# A nanobody against the ribosomal processing protease Prp

Prp is a bacterial cysteine protease that trims a ribosomal protein. The site considered here is mostly β-strand. It includes hydrophobic residues (V5, M14, Y57), acidic ones (E89, E91) and several arginines, among them R3 on a strand and R8 in a loop.

Target sequence: MIRAVFGRDRVTVMGHAGYAPKGQDIVCAAASALVFALIGSLRQEENLREVVIRPGYVTAAAKGPCRAELELVRCGLAQLAAQYPQCVEVEGNCR

Starting nanobody: DVQLVESGGGLVQPGGSLRLSCAASESSFSDHVGAWYRQGPGEQRELVAVITSKGNQYYADSVKGRFTISRDNAKNMVYLLMSNLRPEDTAVYYCNRQSGDPWGQGTQVTVSS

The predicted pose of the binder on its target:
């Protein structure tokens, strides 16, 4: 299962979806695309304070305001969680 | 801001056990995750375990099967039960809510013969 935890300036994403084998896991691919889009957007705006990419988890934290970007990603992950509740869980908010 | 206070660290022999505690100074853990991180000498802080508000758990591969994270929402506490400790578990242990809160001072765990 993927677990995504949102705070006011950050997201931490842990685990993997377990929907299908590596290379075929469309749920894992969709979640990854959302997270790396956030990282790319924050970096482009020079708003990325911290990024940690480790086996089993990713954290991205912003320097300043980022609510719109975080809410977009949270909405996408929440939609994945609704369709694949055994694969994705979302916690926290961006307030 | 929420202040987090870690306790329960100490010196133990390999194979021993410790139970770490995390108290929040103001807010409940009830709507937040509880997380434990650790930082060894000269190392970057690394994630060890997470318990979600619904009670779902994540563990780093290096501690899976040996560590257990738990929560007590009535007491506003998160715990880490560490079993079968190894010298490489030596670190300062920190709790956090993954919400952007300041880090606490941590609690030292030392595993040595």
């Amino acid at each position: 299962m993927i677990r995504a935890v949102f705070g006011r300036d950050r997201v931490t994403v842990m685990g993997h979806a377990g929907y299908a084998p590596k290379g075929q896991d469309i749920v894992c691919a969709a979640a990854s695309a959302l997270v790396f889009a956030l990282i790319g957007s924050l970096r482009q705006e020079e708003n990325l304070r911290e990024v940690v990419i480790r086996p089993g988890y990713v954290t991205a934290a912003a320097k300043g305001p980022c609510r719109a970007e975080l809410e977009l990603v949270r909405c996408g992950l929440a939609q994945l969680a609704a369709q694949y509740p055994q694969c994705v869980e979302v916690e926290g908010n961006c307030r | 801001d929420v202040q987090l206070v870690e306790s329960g660290g100490g010196l133990v022999q390999p194979g021993g056990s410790l139970r770490l505690s995390c108290a929040a100074s103001e807010s409940s853990f009830s709507d937040h995750v509880g997380a434990w991180y650790r930082q060894g000498p000269g190392e970057q802080r690394e994630l060890v375990a997470v318990i979600t508000s619904k009670g779902n758990q994540y563990y780093a591969d290096s501690v899976k099967g040996r560590f257990t994270i738990s929560r007590d929402n009535a007491k506003n506490m998160v715990y880490l039960l560490m079993s079968n400790l190894r010298p490489e578990d030596t670190a300062v242990y920190y709790c956090n809510r993954q919400s952007g809160d300041p880090w606490g001072q941590g609690t030292q765990v030392t595993v040595s013969s």

Residues are numbered sequentially along each chain, without an antibody numbering scheme. All structures and binding outcomes described here come from computation, not experiment.

At the start, the nanobody's L47, V50 and Y58 lie against target M14, and its S53 and N56 hydrogen-bond to target E91 and E89, respectively. Its D1 forms a salt bridge with target R8. Each variant adds a mutation to the best design so far and is compared with that design.

## 1. G100T

G100, in the binder's CDR3, only grazes target R8, D9 and R10. With threonine here, predicted binding is much weaker, and the complex cannot be modelled with confidence. Glycine allows backbone angles and close approaches that a β-branched residue does not, and the loop may depend on that freedom.

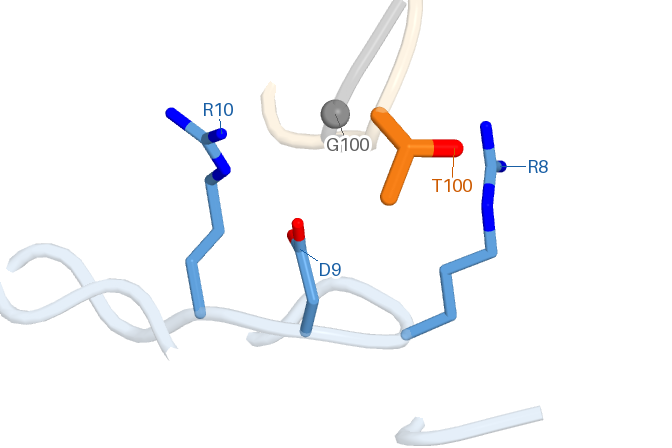
G100T near target R8, D9 and R10, with the variant laid onto the earlier pose; in the close-ups, the old side chain is gray, the new one orange and target residues blue. Throughout, dashed lines are the polar contacts of just the one model drawn; the text goes by what most predictions agree on, which may be fewer bonds.

## 2. S53P

The binder's S53, in CDR2, hydrogen-bonds to target E91 through both backbone and side chain. The proline variant ranks lower. P53 only brushes target V5 and E91, and although binder K54 now rests on E91, binder L47 slips off target M14. Proline has neither an amide hydrogen nor a hydroxyl to offer the glutamate, which probably explains the loss.

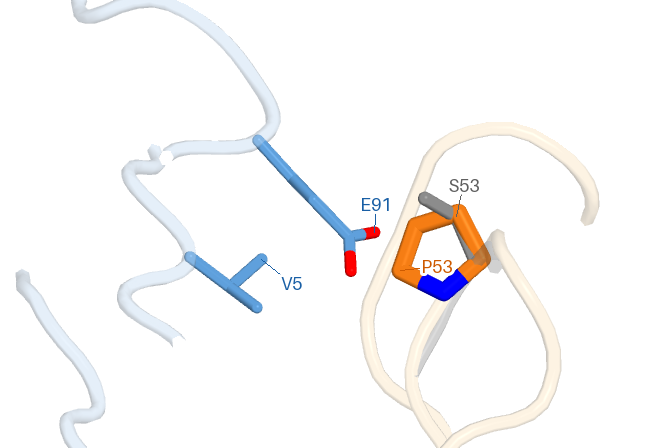
S53P beside target V5 and E91, with the old binder laid onto the new pose.

## 3. R97M

R97, at the base of the binder's CDR3, has only marginal contact with target V5. Predicted affinity falls sharply with methionine, and no reliable pose emerges. So faint a contact does not explain the result; the arginine may instead support the nanobody's own loop.

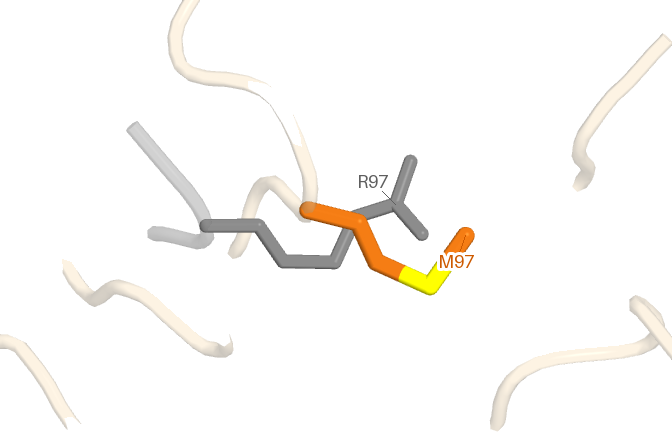
R97M, with no target residue close enough to be drawn.

## 4. V33A

In the binder's CDR1, V33 sits against target V5 and E91. Predicted binding is stronger with alanine, and this variant becomes the best design so far. A33 still touches V5 but no longer presses on E91, while binder Q98 also reaches V5. The smaller side chain may relieve crowding beside the glutamate and let the surfaces settle together.

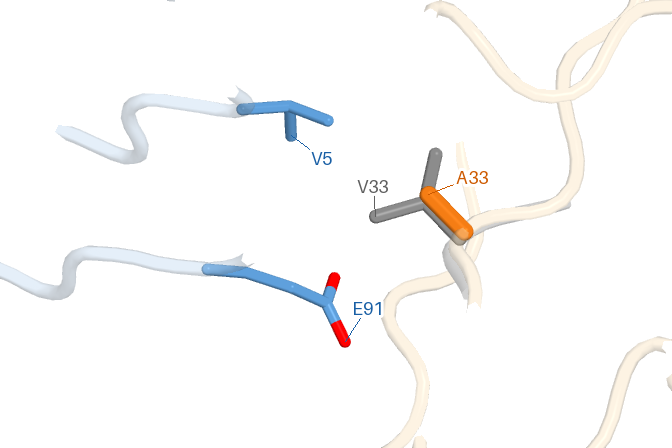
V33A with target V5 and E91.

## 5. N56Y

The binder's N56, in CDR2, lies against target R3 and hydrogen-bonds to target E89. With tyrosine, predicted affinity falls. The ring contacts target R3 and M14, but the bond to E89 is gone, as are the hydrogen bonds from binder L47 to target Y57 and from binder Y58 to target G56. The added bulk seems to shift the interface at the expense of polar contacts.

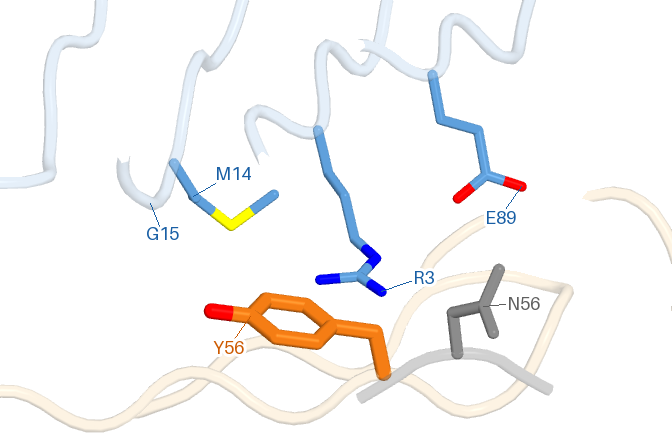
N56Y among target R3, M14, G15 and E89.

## 6. K54R

K54, in the binder's CDR2, sits at the fringe of target E89 and E91. The arginine variant ranks far lower. It forms a salt bridge with E89, yet binder Y58 loses its hydrogen bond to the backbone of target G56. Reaching the glutamate may pull CDR2 out of position, though the contacts hardly account for so large a drop.

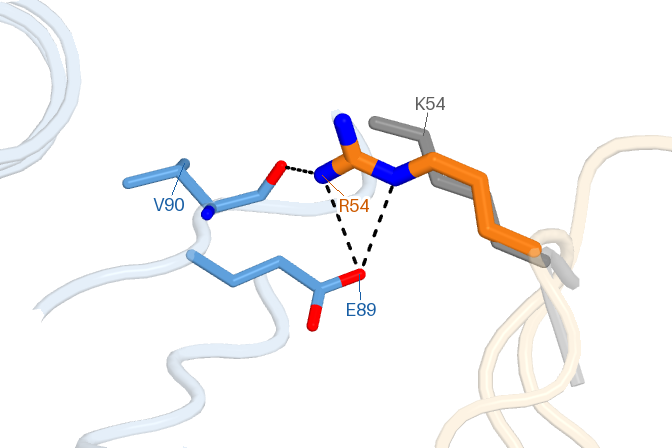
K54R next to target E89 and V90.

## 7. S53L

Leucine replaces the binder's S53, whose backbone and hydroxyl both bond to target E91. Predicted binding is far weaker, and the model finds no dependable arrangement of the two proteins. A bulky hydrocarbon cannot replace the hydroxyl's bond and probably crowds a carboxylate that needs polar partners.

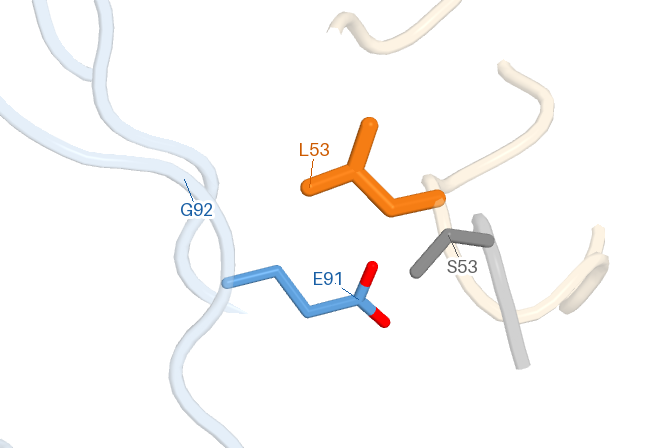
S53L beside target E91 and G92.

## 8. R97K

This mutation keeps the positive charge of binder R97, a residue that scarcely contacts target V5. Predicted affinity drops steeply, and the pose is uncertain. Since methionine and lysine fare alike, neither a long side chain nor a positive charge appears sufficient. Arginine's flat guanidinium group may have a structural role that the target contacts do not reveal.

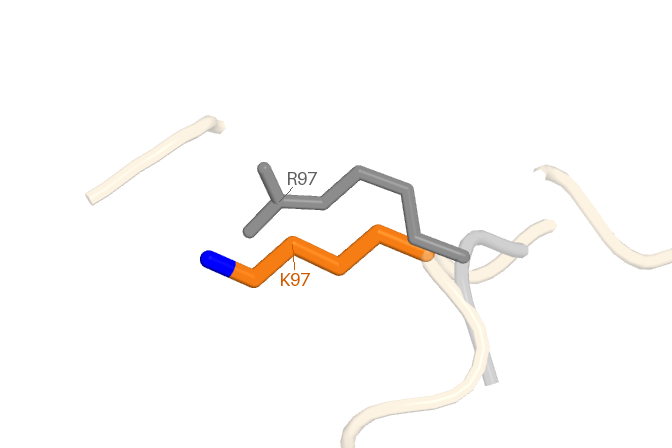
R97K, shown without target residues because none is close enough.

## 9. T52S

The binder's T52, in CDR2, lightly touches target R3, E89 and E91. Removing its methyl group gives a variant that ranks much lower. S52 settles against R3, while the backbone of binder L47 loses its hydrogen bond to target Y57. Threonine's branch may help hold CDR2 in shape, so that a small change is felt elsewhere in the interface.

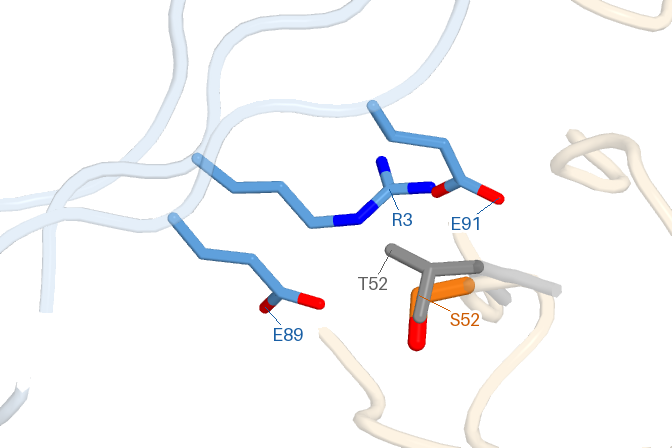
T52S with target R3, E89 and E91.

## 10. Y58W

Y58, in the binder's CDR2, rests on target M14 and G15 and hydrogen-bonds to the backbone of target G56. Predicted affinity rises with tryptophan, so the best design so far now carries V33A+Y58W. W58 lies across target M14, G56 and Y57. Its broader ring probably covers this largely nonpolar patch well enough to outweigh the lost hydrogen bond.

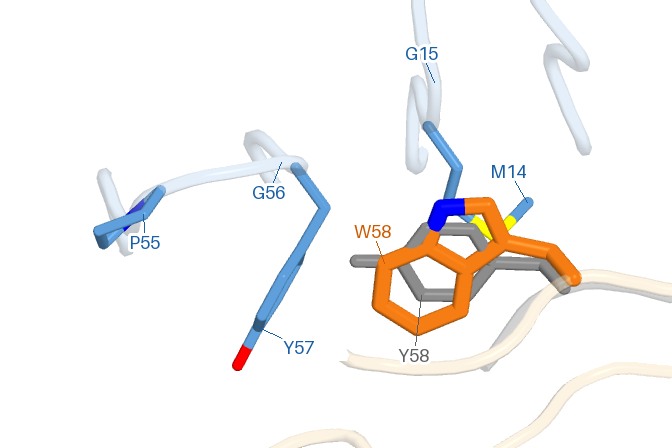
Y58W among target M14, G15, P55, G56 and Y57.

## 11. T52S

Serine is tried again at binder position 52, now alongside W58, where threonine still just skims target R3, E89 and E91. Predicted binding is weaker, though by less than before. S52 retains only faint contact with the glutamates. The contacts explain little, but both results fit a role for the methyl group in shaping the loop.

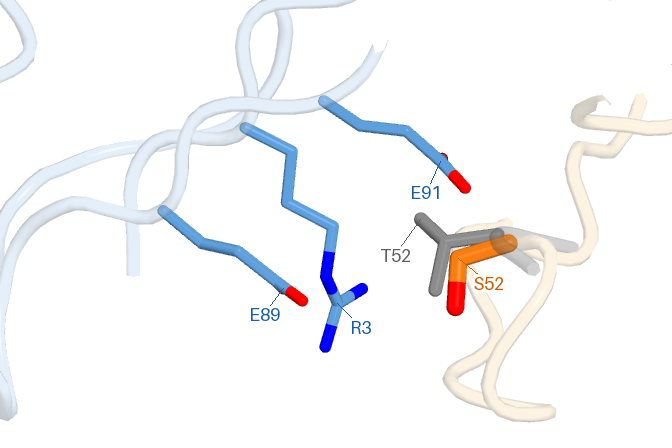
T52S in the W58 background, with target R3, E89 and E91.

## 12. Q98E

The binder's Q98, in CDR3, lies against target V5 and T12. The glutamate variant ranks lower. E98 keeps the V5 contact and exchanges packing on T12 for a hydrogen bond to it. The two side chains are nearly the same shape, so the likely cost is partly burying a charge beside a valine without gaining a salt bridge.

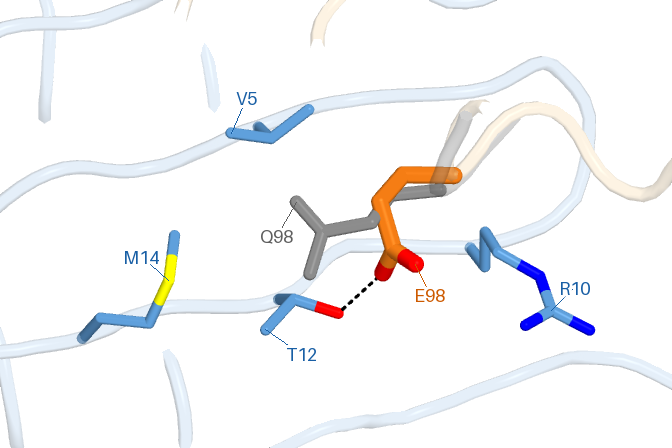
Q98E near target V5, R10, T12 and M14.

## 13. S53P

Proline again replaces binder S53 and its hydrogen bonds to target E91, this time in the V33A+Y58W design. Predicted affinity falls a long way. P53 merely leans on E91, and binder T52 takes up a hydrogen bond to it. Binder A33 and Q98 both leave target V5, and binder W58 leaves target G56. The substitute bond apparently comes with a poorer overall fit.

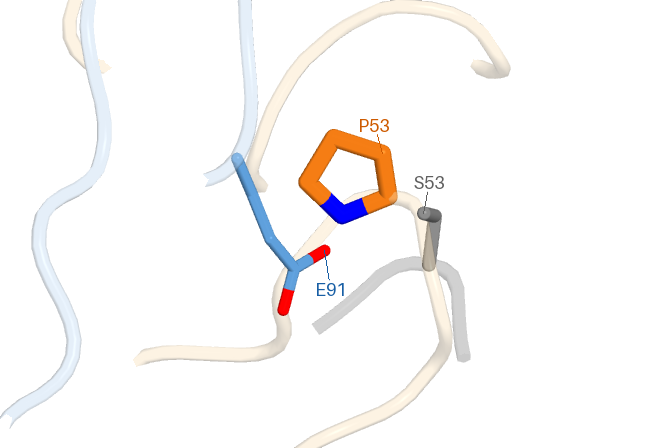
S53P in the V33A+Y58W design, beside target E91.

## 14. S53N

Asparagine offers a polar amide in place of the S53 hydroxyl that bonds the binder to target E91. Predicted binding is much weaker, with no trustworthy pose. Polarity alone therefore seems insufficient: the longer side chain may not fit, or may hold its donor in the wrong place.

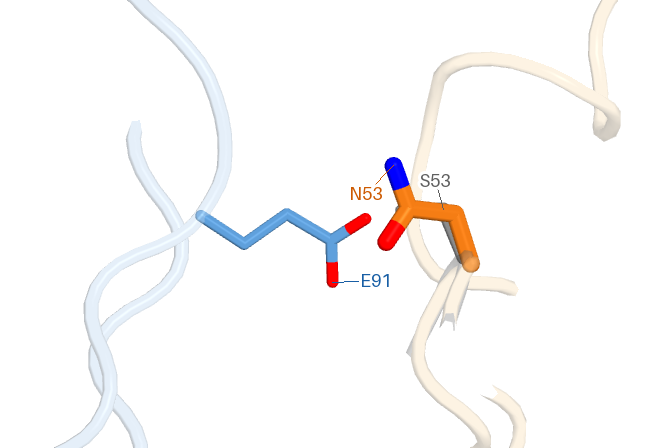
S53N near target E91, with the variant laid onto the earlier pose.

## 15. S53I

Here the binder's S53, hydrogen-bonded to target E91, becomes a β-branched isoleucine. The variant ranks far lower. I53 keeps the backbone bond, binder T52 and K54 add bonds to E91, and K54 forms a salt bridge with target E89. However, binder W58 loses target G56 and binder Q98 loses target T12. Accommodating the larger residue probably displaces the rest of the binding face.

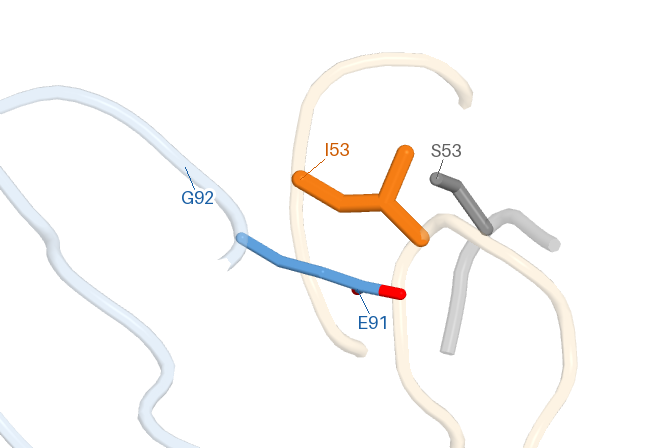
S53I beside target E91 and G92.

## 16. S53R

Arginine puts a positive charge at binder position 53, where serine hydrogen-bonds to the acidic target E91. Predicted affinity falls sharply. R53 keeps the backbone bond and forms a salt bridge with E91, and binder E46 pairs with target R54, but binder W58 again parts from target G56. Even with a complementary charge, this position appears to need serine's small size and short reach.

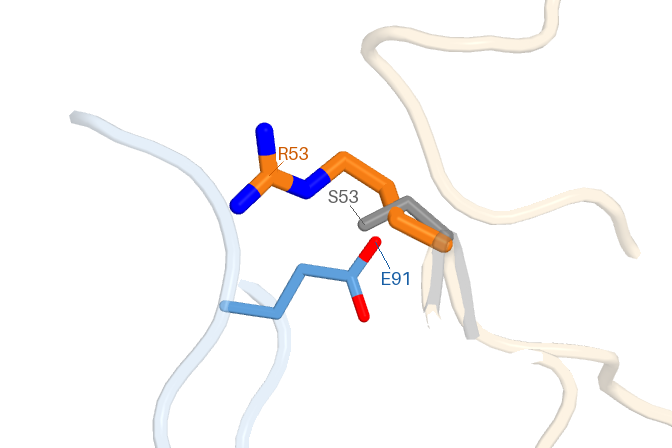
S53R with target E91.

## 17. S99N

S99, in the binder's CDR3, makes only glancing contact with target G7, R8 and R10. With asparagine, predicted binding is stronger, and the mutation is kept. N99 fits against G7 and R8 and hydrogen-bonds to the R8 backbone. Its extra reach likely secures CDR3 to this target loop, even though the like charges of binder R97 and target R8 now lie close together.

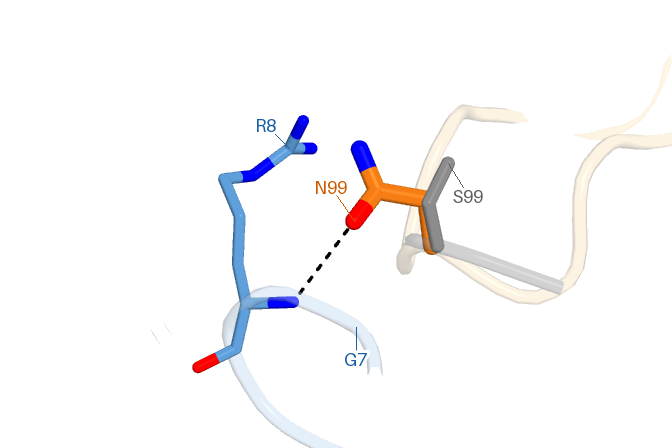
S99N against target G7 and R8.

## The resulting design

The best design overall is V33A+Y58W+S99N. Its predicted binding is far stronger than that of the starting nanobody, and its interface is modelled with confidence.

Final nanobody: DVQLVESGGGLVQPGGSLRLSCAASESSFSDHAGAWYRQGPGEQRELVAVITSKGNQWYADSVKGRFTISRDNAKNMVYLLMSNLRPEDTAVYYCNRQNGDPWGQGTQVTVSS

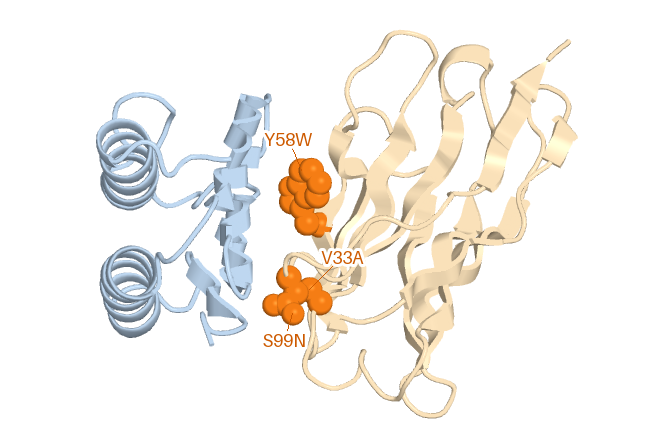
The whole final complex, with the target pale blue, the binder pale orange and the side chains that differ from the start as orange spheres.

## What Prp wants from a binder

At the patch formed by target M14, G56 and Y57, the predictions favor broad nonpolar cover: tryptophan at binder position 58, with L47 and V50 alongside. Near target V5 they favor a small alanine at binder position 33 and a neutral glutamine at 98.

At target E89 and E91, compact hydrogen-bonding residues are preferred. Binder S53 outranks every replacement tried, N56 outranks tyrosine, and the neighboring T52 and K54 outrank their close relatives serine and arginine.

At the target loop around R8, the predictions favor an asparagine at binder position 99 that reaches the backbone. In the final model, binder G100 also hydrogen-bonds to R8, while binder D1 and D101 form salt bridges with it. G100 and R97 are best retained, possibly for the shape they give CDR3.

The changes to avoid are extra bulk or proline opposite target E91, a negative charge beside target V5, and salt bridges gained at the expense of the surrounding fit. Sparse contact with the target is no assurance that a residue can be replaced.